Designing a minibinder for human C-X-C motif chemokine 13

The target is human C-X-C motif chemokine 13: VLEVYYTSLRCRCVQESSVFIPRRFIDRIQILPRGNGCPRKEIIVWKKNKSIVCVDPQAEWIQRMMEVLRKRSSSTLPVPVFKRKIP

The starting binder is: QNPWVRRLRSLYRRMKRKKSKGTIFVEMEIGGIPLDFRLTDPTESDVDEVVDFIRAHPNAVKNIRAQQ

Predicted structure:
Amino acid sequence: VLEVYYTSLRCRCVQESSVFIPRRFIDRIQILPRGNGCPRKEIIVWKKNKSIVCVDPQAEWIQRMMEVLRKRSSSTLPVPVFKRKIP
Amino acid sequence: QNPWVRRLRSLYRRMKRKKSKGTIFVEMEIGGIPLDFRLTDPTESDVDEVVDFIRAHPNAVKNIRAQQ
Repeated sequence: VLEVYYTSLRCRCVQESSVFIPRRFIDRIQILPRGNGCPRKEIIVWKKNKSIVCVDPQAEWIQRMMEVLRKRSSSTLPVPVFKRKIP
Repeated sequence: QNPWVRRLRSLYRRMKRKKSKGTIFVEMEIGGIPLDFRLTDPTESDVDEVVDFIRAHPNAVKNIRAQQ
């Protein structure tokens, strides 16, 4: 390996949880794509009670939450949403 | 043409051109939730994913910076 090692494995998360965290309990979400010695994506949720939870990126609830956040508006429909405020 | 998208891509391209290791930090707030992206030694796909968030919420970006 041209770089003596890709550094030691440096994942922030030891174990991951798939347990749903309601949005109202979330203080912030930290997203770490693979890299810097960790071969896996990590999603770290900081809860308002100061606890930190490593969330399994493949968990359905977090994927849905990230999809909702990526979209311009929240929608309860899995199909085309009505465009509203910003256009 | 979003200036934050241009800044993010510029930081990425500079990192790749110089073959330097580093981390790009993107701070956003969407729907009242702070989102902190930490792109360590990113691929173009990693950058494109964040660009999607920025284009959907152009006023949500708080800061974009790089650290070596």

All structures and outcomes described here are computed predictions, not laboratory measurements.

What does Pro34→Phe + Asp36→Leu do to the starting binder?

Result: a large predicted loss. In the binder's second strand, Pro34 and Asp36 form backbone hydrogen bonds with target Ile29, and Asp36 also makes a salt bridge with target Arg28. The mutant cannot be placed reliably on the target, so its contacts offer no explanation.

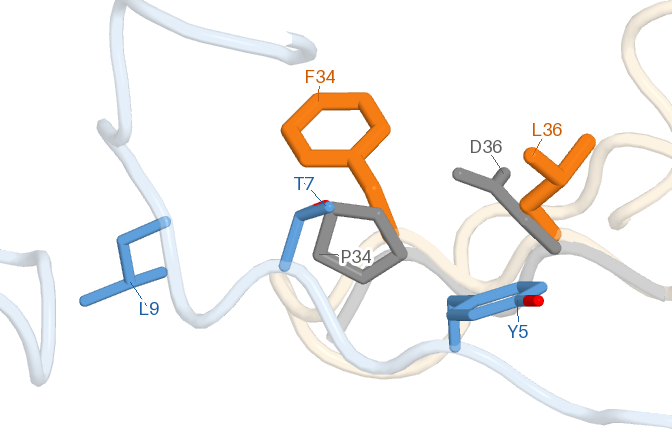
Pro34→Phe + Asp36→Leu with target Tyr5, Thr7 and Leu9, the old binder overlaid on the new pose (old side chains gray, new orange, target residues blue). In every panel, a dashed line is a polar contact in that particular model; some don't hold up in repeat predictions, and the text doesn't count them.

How does Leu35→Tyr + Asp41→Val fare?

Result: it scores far below the starting design, with no dependable binding arrangement. Binder Leu35 lies against target Ile29 and Leu69, while binder Asp41 only grazes target Asn36. Tyrosine's hydroxyl may suit that hydrophobic patch poorly, though either mutation could be responsible.

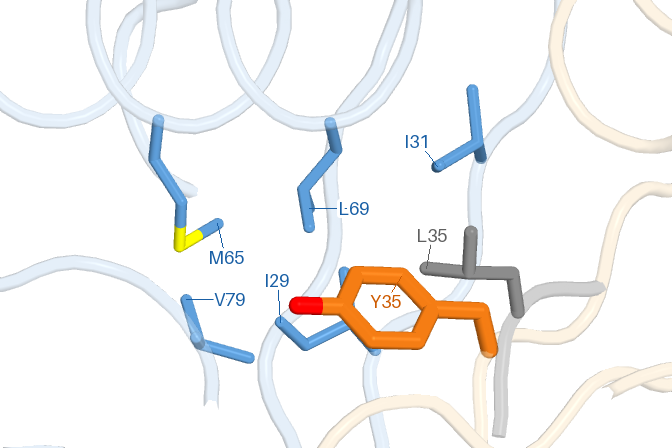
Leu35→Tyr with target Ile29, Ile31, Met65 and Leu69.

What comes of Leu11→Gln + Asp36→Glu?

Result: the pair is expected to reduce affinity. Binder Glu36 keeps aspartate's contacts and adds a hydrogen bond to target Gln30, which does not explain a loss. Binder position 11 makes no lasting target contact, so glutamine might instead unsettle the first helix.

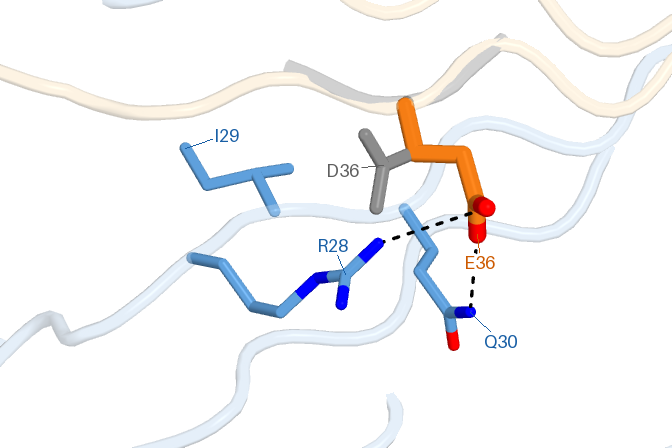
Asp36→Glu with target Arg28, Ile29 and Gln30.

What happens with Ala56→Gly, in the binder's second helix?

Result: a predicted gain, making this the best design so far. Both residues only brush the target near its Arg70 and Arg72, but binder His57 now rests against target Lys71. Removing the methyl group may let this neighbor settle closer.

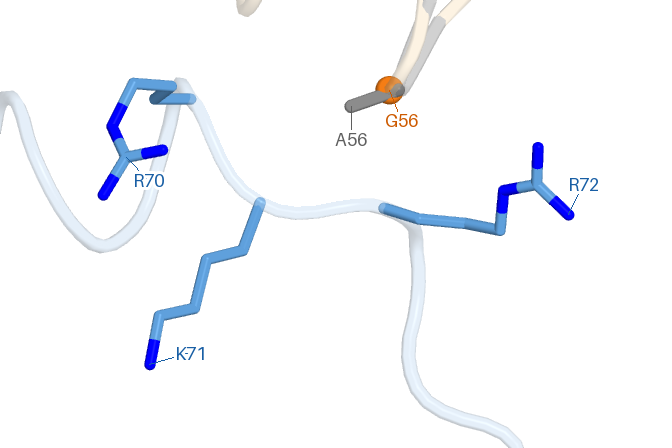
Ala56→Gly with target Arg70, Lys71 and Arg72.

Where does Arg38→Ile + Phe53→Trp lead?

Result: a large predicted gain, and both mutations are carried forward. Binder Arg38 sits near another positive charge, target Arg12. Isoleucine removes that likely repulsion and lies against target Gln30 as well as Leu32. On the second helix, Trp53 meets the same target residues as phenylalanine, Met66, Leu69 and Arg70, with a broader ring. This trial cannot divide the credit.

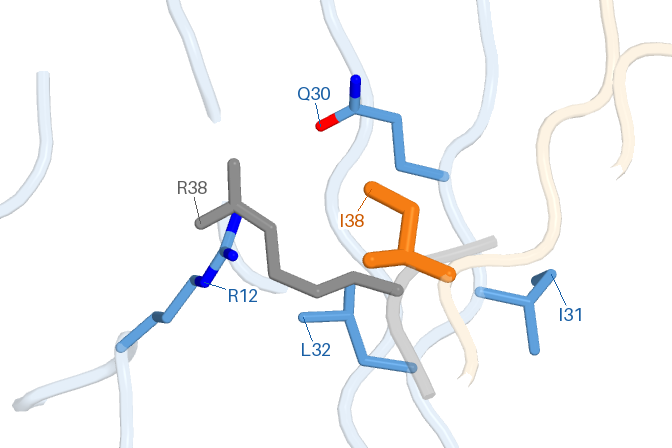
Arg38→Ile with target Arg12, Gln30, Ile31 and Leu32.

What does Asp36→Met do alone?

Result: it scores below the best design so far. Methionine keeps the backbone bonds to target Ile29 and Ile31 but loses both the salt bridge to target Arg28 and the packing against target Gln30. The side chain here apparently needs to engage the target too.

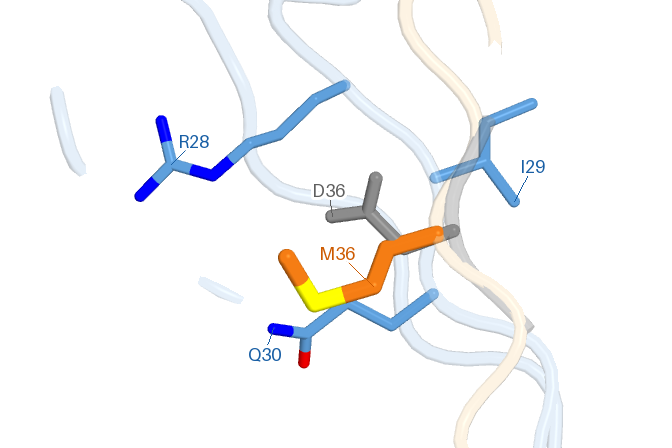
Asp36→Met with target Arg28, Ile29 and Gln30.

How does the design respond to Leu35→Asp + Trp53→Glu?

Result: the pair is expected to reduce affinity sharply, and no trustworthy complex emerges. Binder Leu35 and Trp53 together cover target Ile29, Ile31, Met66 and Leu69. Carboxylates are costly to remove from water, and this nonpolar surface probably offers little in return.

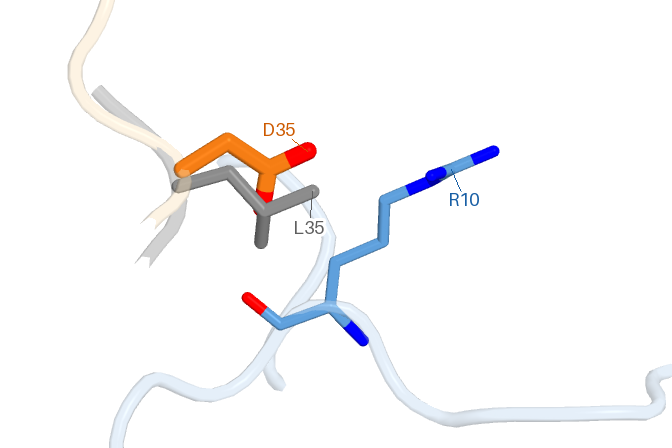
Leu35→Asp with target Arg10, the old binder overlaid on the new pose.

What about Ile38→Phe + Leu39→Val + His57→Tyr?

Result: a large predicted loss, with the binder's placement left uncertain. Beforehand, Ile38 touches target Gln30 and Leu32, binder Leu39 touches target Pro33, and binder His57 hydrogen-bonds to the target backbone around Arg70. Bigger rings may fit badly and valine may fall short, but no single cause is isolated.

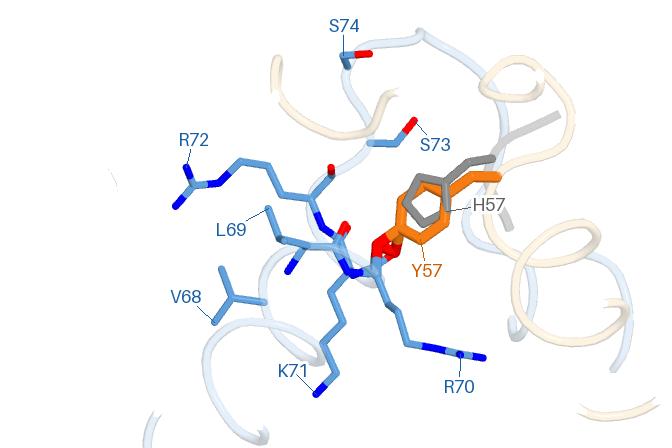
His57→Tyr with target Val68 through Ser74.

How does Leu35→Trp + Asp41→Gln + His57→Gln compare?

Result: it scores about level with the best design so far, which stays. Binder Trp35 keeps leucine's partners and also reaches target Met65 and Leu69. Binder Gln57 retains only the backbone bond to target Leu69, and binder Gln41 remains peripheral. Extra packing may offset the lost hydrogen bonds.

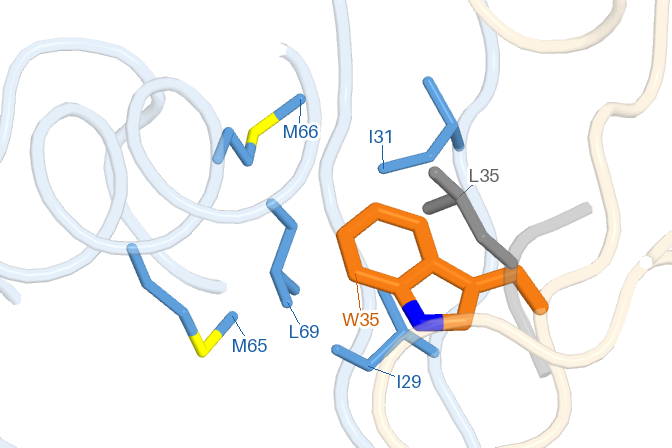
Leu35→Trp with target Ile29, Ile31, Met65, Met66 and Leu69.

What follows from Asp41→Tyr?

Result: essentially no predicted change, so it is not kept. Tyrosine lies against target Asn36, which aspartate hardly reaches, but contact from this binder loop seems to add little.

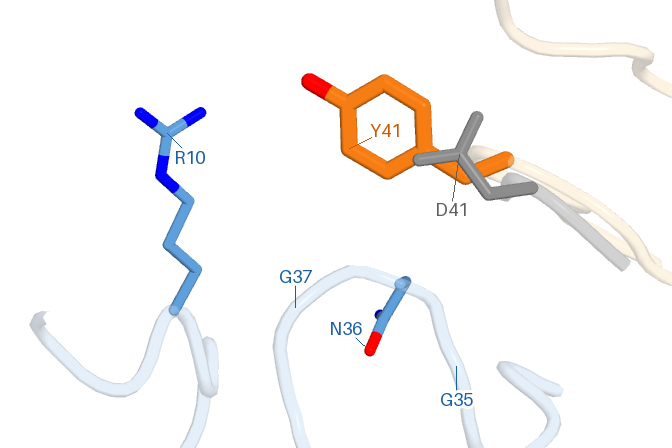
Asp41→Tyr with target Arg10, Gly35, Asn36 and Gly37.

What is the effect of Gly31→Leu + Pro34→Thr + Asp36→Glu?

Result: the trio is expected to enhance affinity and is carried forward. From a binder loop, Leu31 reaches hydrophobic target Leu69. Binder Thr34 has the backbone NH that proline lacks, and extends the strand pairing to target Asp27. Binder Glu36 adds a hydrogen bond to target Gln30, while binder Glu27 gains a salt bridge to target Arg28. Any of these may contribute.

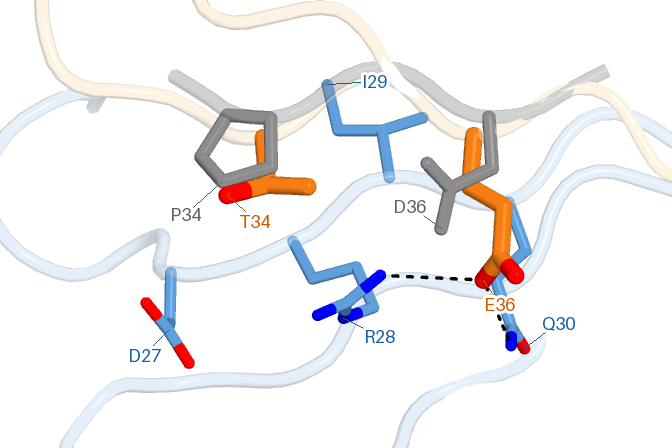
Pro34→Thr + Asp36→Glu with target Asp27 through Gln30.

How does Glu29→Arg + Leu35→Ile turn out?

Result: predicted affinity is about unchanged, and neither mutation is kept. In the binder's first strand, Arg29 forms a salt bridge with target Asp27, but binder Glu27 loses its own to target Arg28. Binder Ile35 touches target Ile29 while missing target Ile31 and Met66. These changes may cancel.

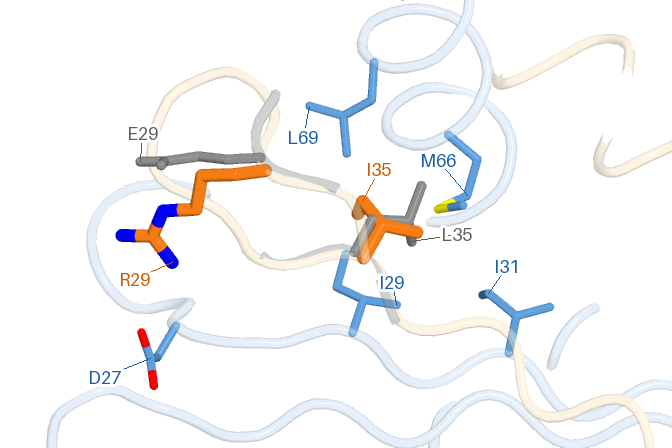
Glu29→Arg + Leu35→Ile with target Asp27, Ile29, Ile31 and Met66.

What does Ile38→Trp + Asp46→Tyr bring?

Result: it scores roughly even with the best design so far and is set aside. Binder Trp38 trades target Gln30 for target Arg12, and binder Tyr46 meets target Pro33 as aspartate does. A large ring can evidently fit at binder position 38, so size alone is unlikely to explain the earlier phenylalanine trial.

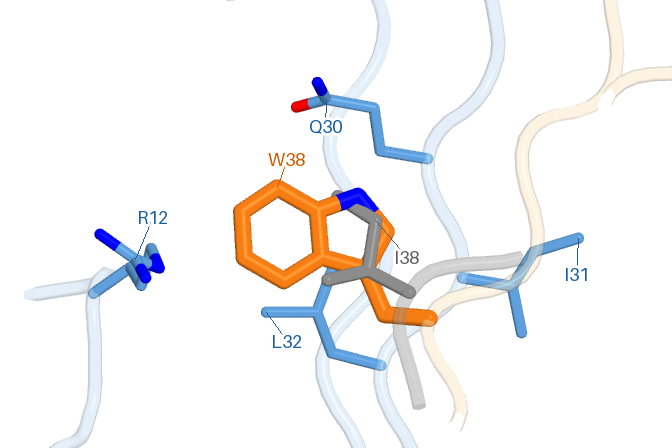
Ile38→Trp with target Arg12, Gln30, Ile31 and Leu32.

What happens with Trp53→Ile + His57→Asn?

Result: a predicted loss. Binder Ile53 still touches target Arg70 but no longer target Met66 or Leu69. Binder Asn57 bonds to the target backbone at Arg70 instead of Leu69 and Lys71. Thinner coverage of the target helix is a plausible cause, though the shifted bonding may also matter.

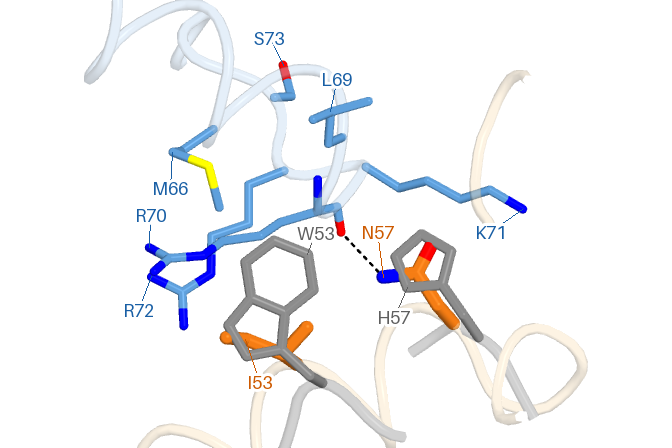
Trp53→Ile + His57→Asn with target Met66 and Leu69 through Ser73.

How does Ile24→Leu + Ile38→Arg + Trp53→Ile fare?

Result: it scores far below the best design so far. Binder position 24 has no persistent target contact either way. Binder Arg38 again faces target Arg12, and binder Ile53 again misses target Met66 and Leu69. Repulsion probably compounds the lost packing, although the mutations are not tested separately.

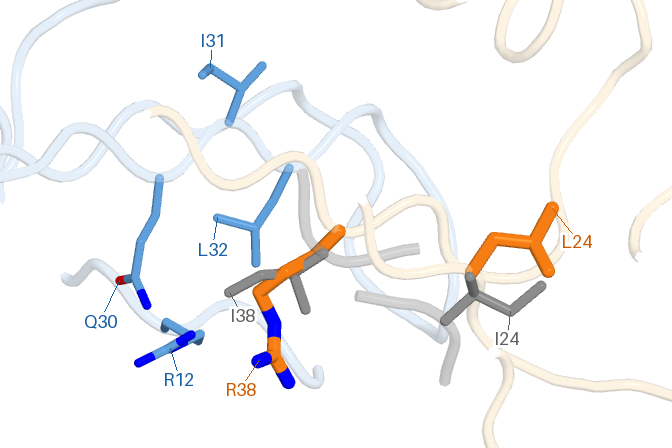
Ile24→Leu + Ile38→Arg with target Arg12, Gln30, Ile31 and Leu32.

What comes of Ile33→Gln + Glu36→Val + His57→Trp?

Result: these mutations are expected to reduce affinity. Binder Gln33 loses target Arg23 and puts a polar group among target Ile26, Ile29 and Leu69. Binder Val36 keeps its backbone bonds but gives up target Arg28 and Gln30. Binder Trp57 spreads over target Leu69, Arg72 and Ser73, apparently without compensating.

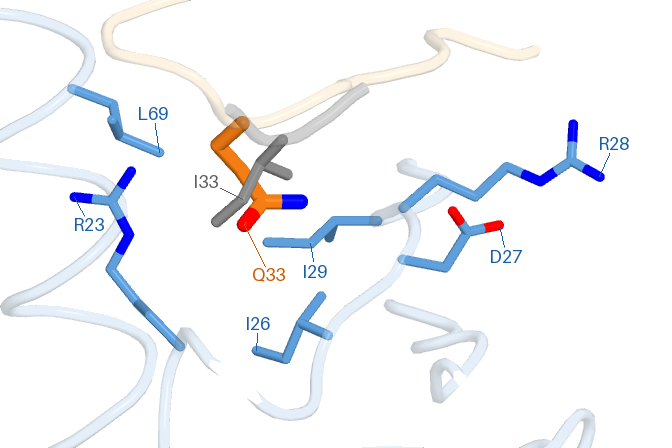
Ile33→Gln with target Arg23, Ile26, Ile29 and Leu69.

What does Glu36→Leu do alone?

Result: little predicted change, so glutamate stays. Leucine loses the salt bridge to target Arg28 and the hydrogen bond to target Gln30, yet keeps the backbone pairing and still lies against that glutamine. Charge thus seems dispensable here. Packing on target Gln30, which methionine and valine both lack, may matter more.

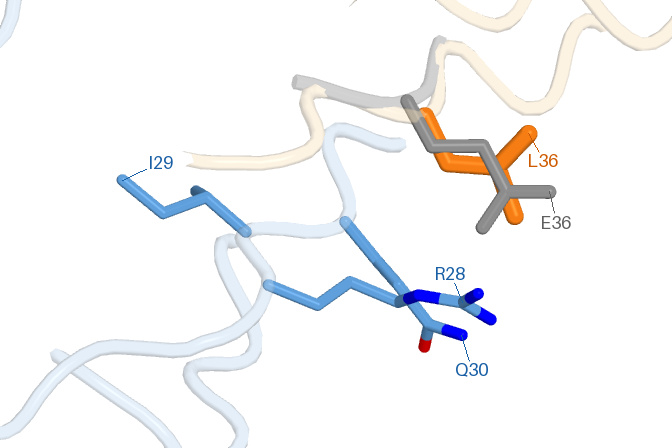
Glu36→Leu with target Arg28, Ile29 and Gln30.

The best design overall carries Gly31→Leu + Pro34→Thr + Asp36→Glu + Arg38→Ile + Phe53→Trp + Ala56→Gly. It scores far above the start, and its interface is predicted with confidence.

Its sequence is: QNPWVRRLRSLYRRMKRKKSKGTIFVEMEILGITLEFILTDPTESDVDEVVDWIRGHPNAVKNIRAQQ

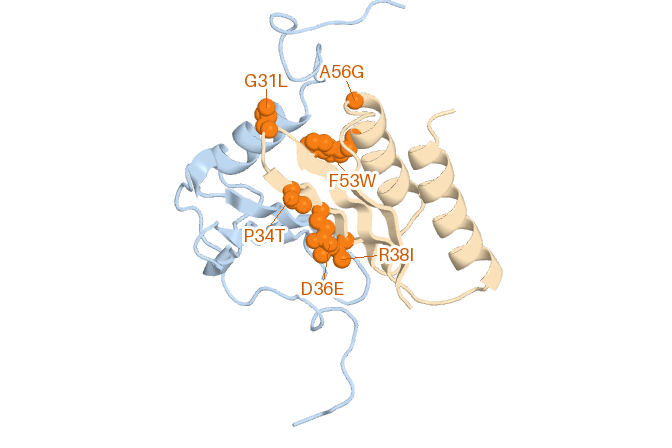
The final complex, with the target pale blue, the binder pale orange and side chains that differ from the start as orange spheres.

Against this target, the predictions favor a binder strand whose positions 34, 36 and 38 pair with the target backbone at Asp27, Ile29 and Ile31. Threonine at binder position 34 allows fuller pairing than proline. Position 36 suits a side chain that lies against target Gln30, as glutamate and leucine do, and position 38 suits an uncharged, hydrophobic one such as isoleucine.

They also favor nonpolar binder residues at 31, 33 and 35 and a large aromatic at 53, together covering target Ile29, Ile31, Met66 and Leu69. Glycine is preferred to alanine at binder position 56, beside a His57 that bonds to the backbone where the target helix ends. The features to avoid, all inferred from combined mutations, are positive charge near target Arg12, charged or polar groups on the hydrophobic patch, and a smaller side chain at binder position 53.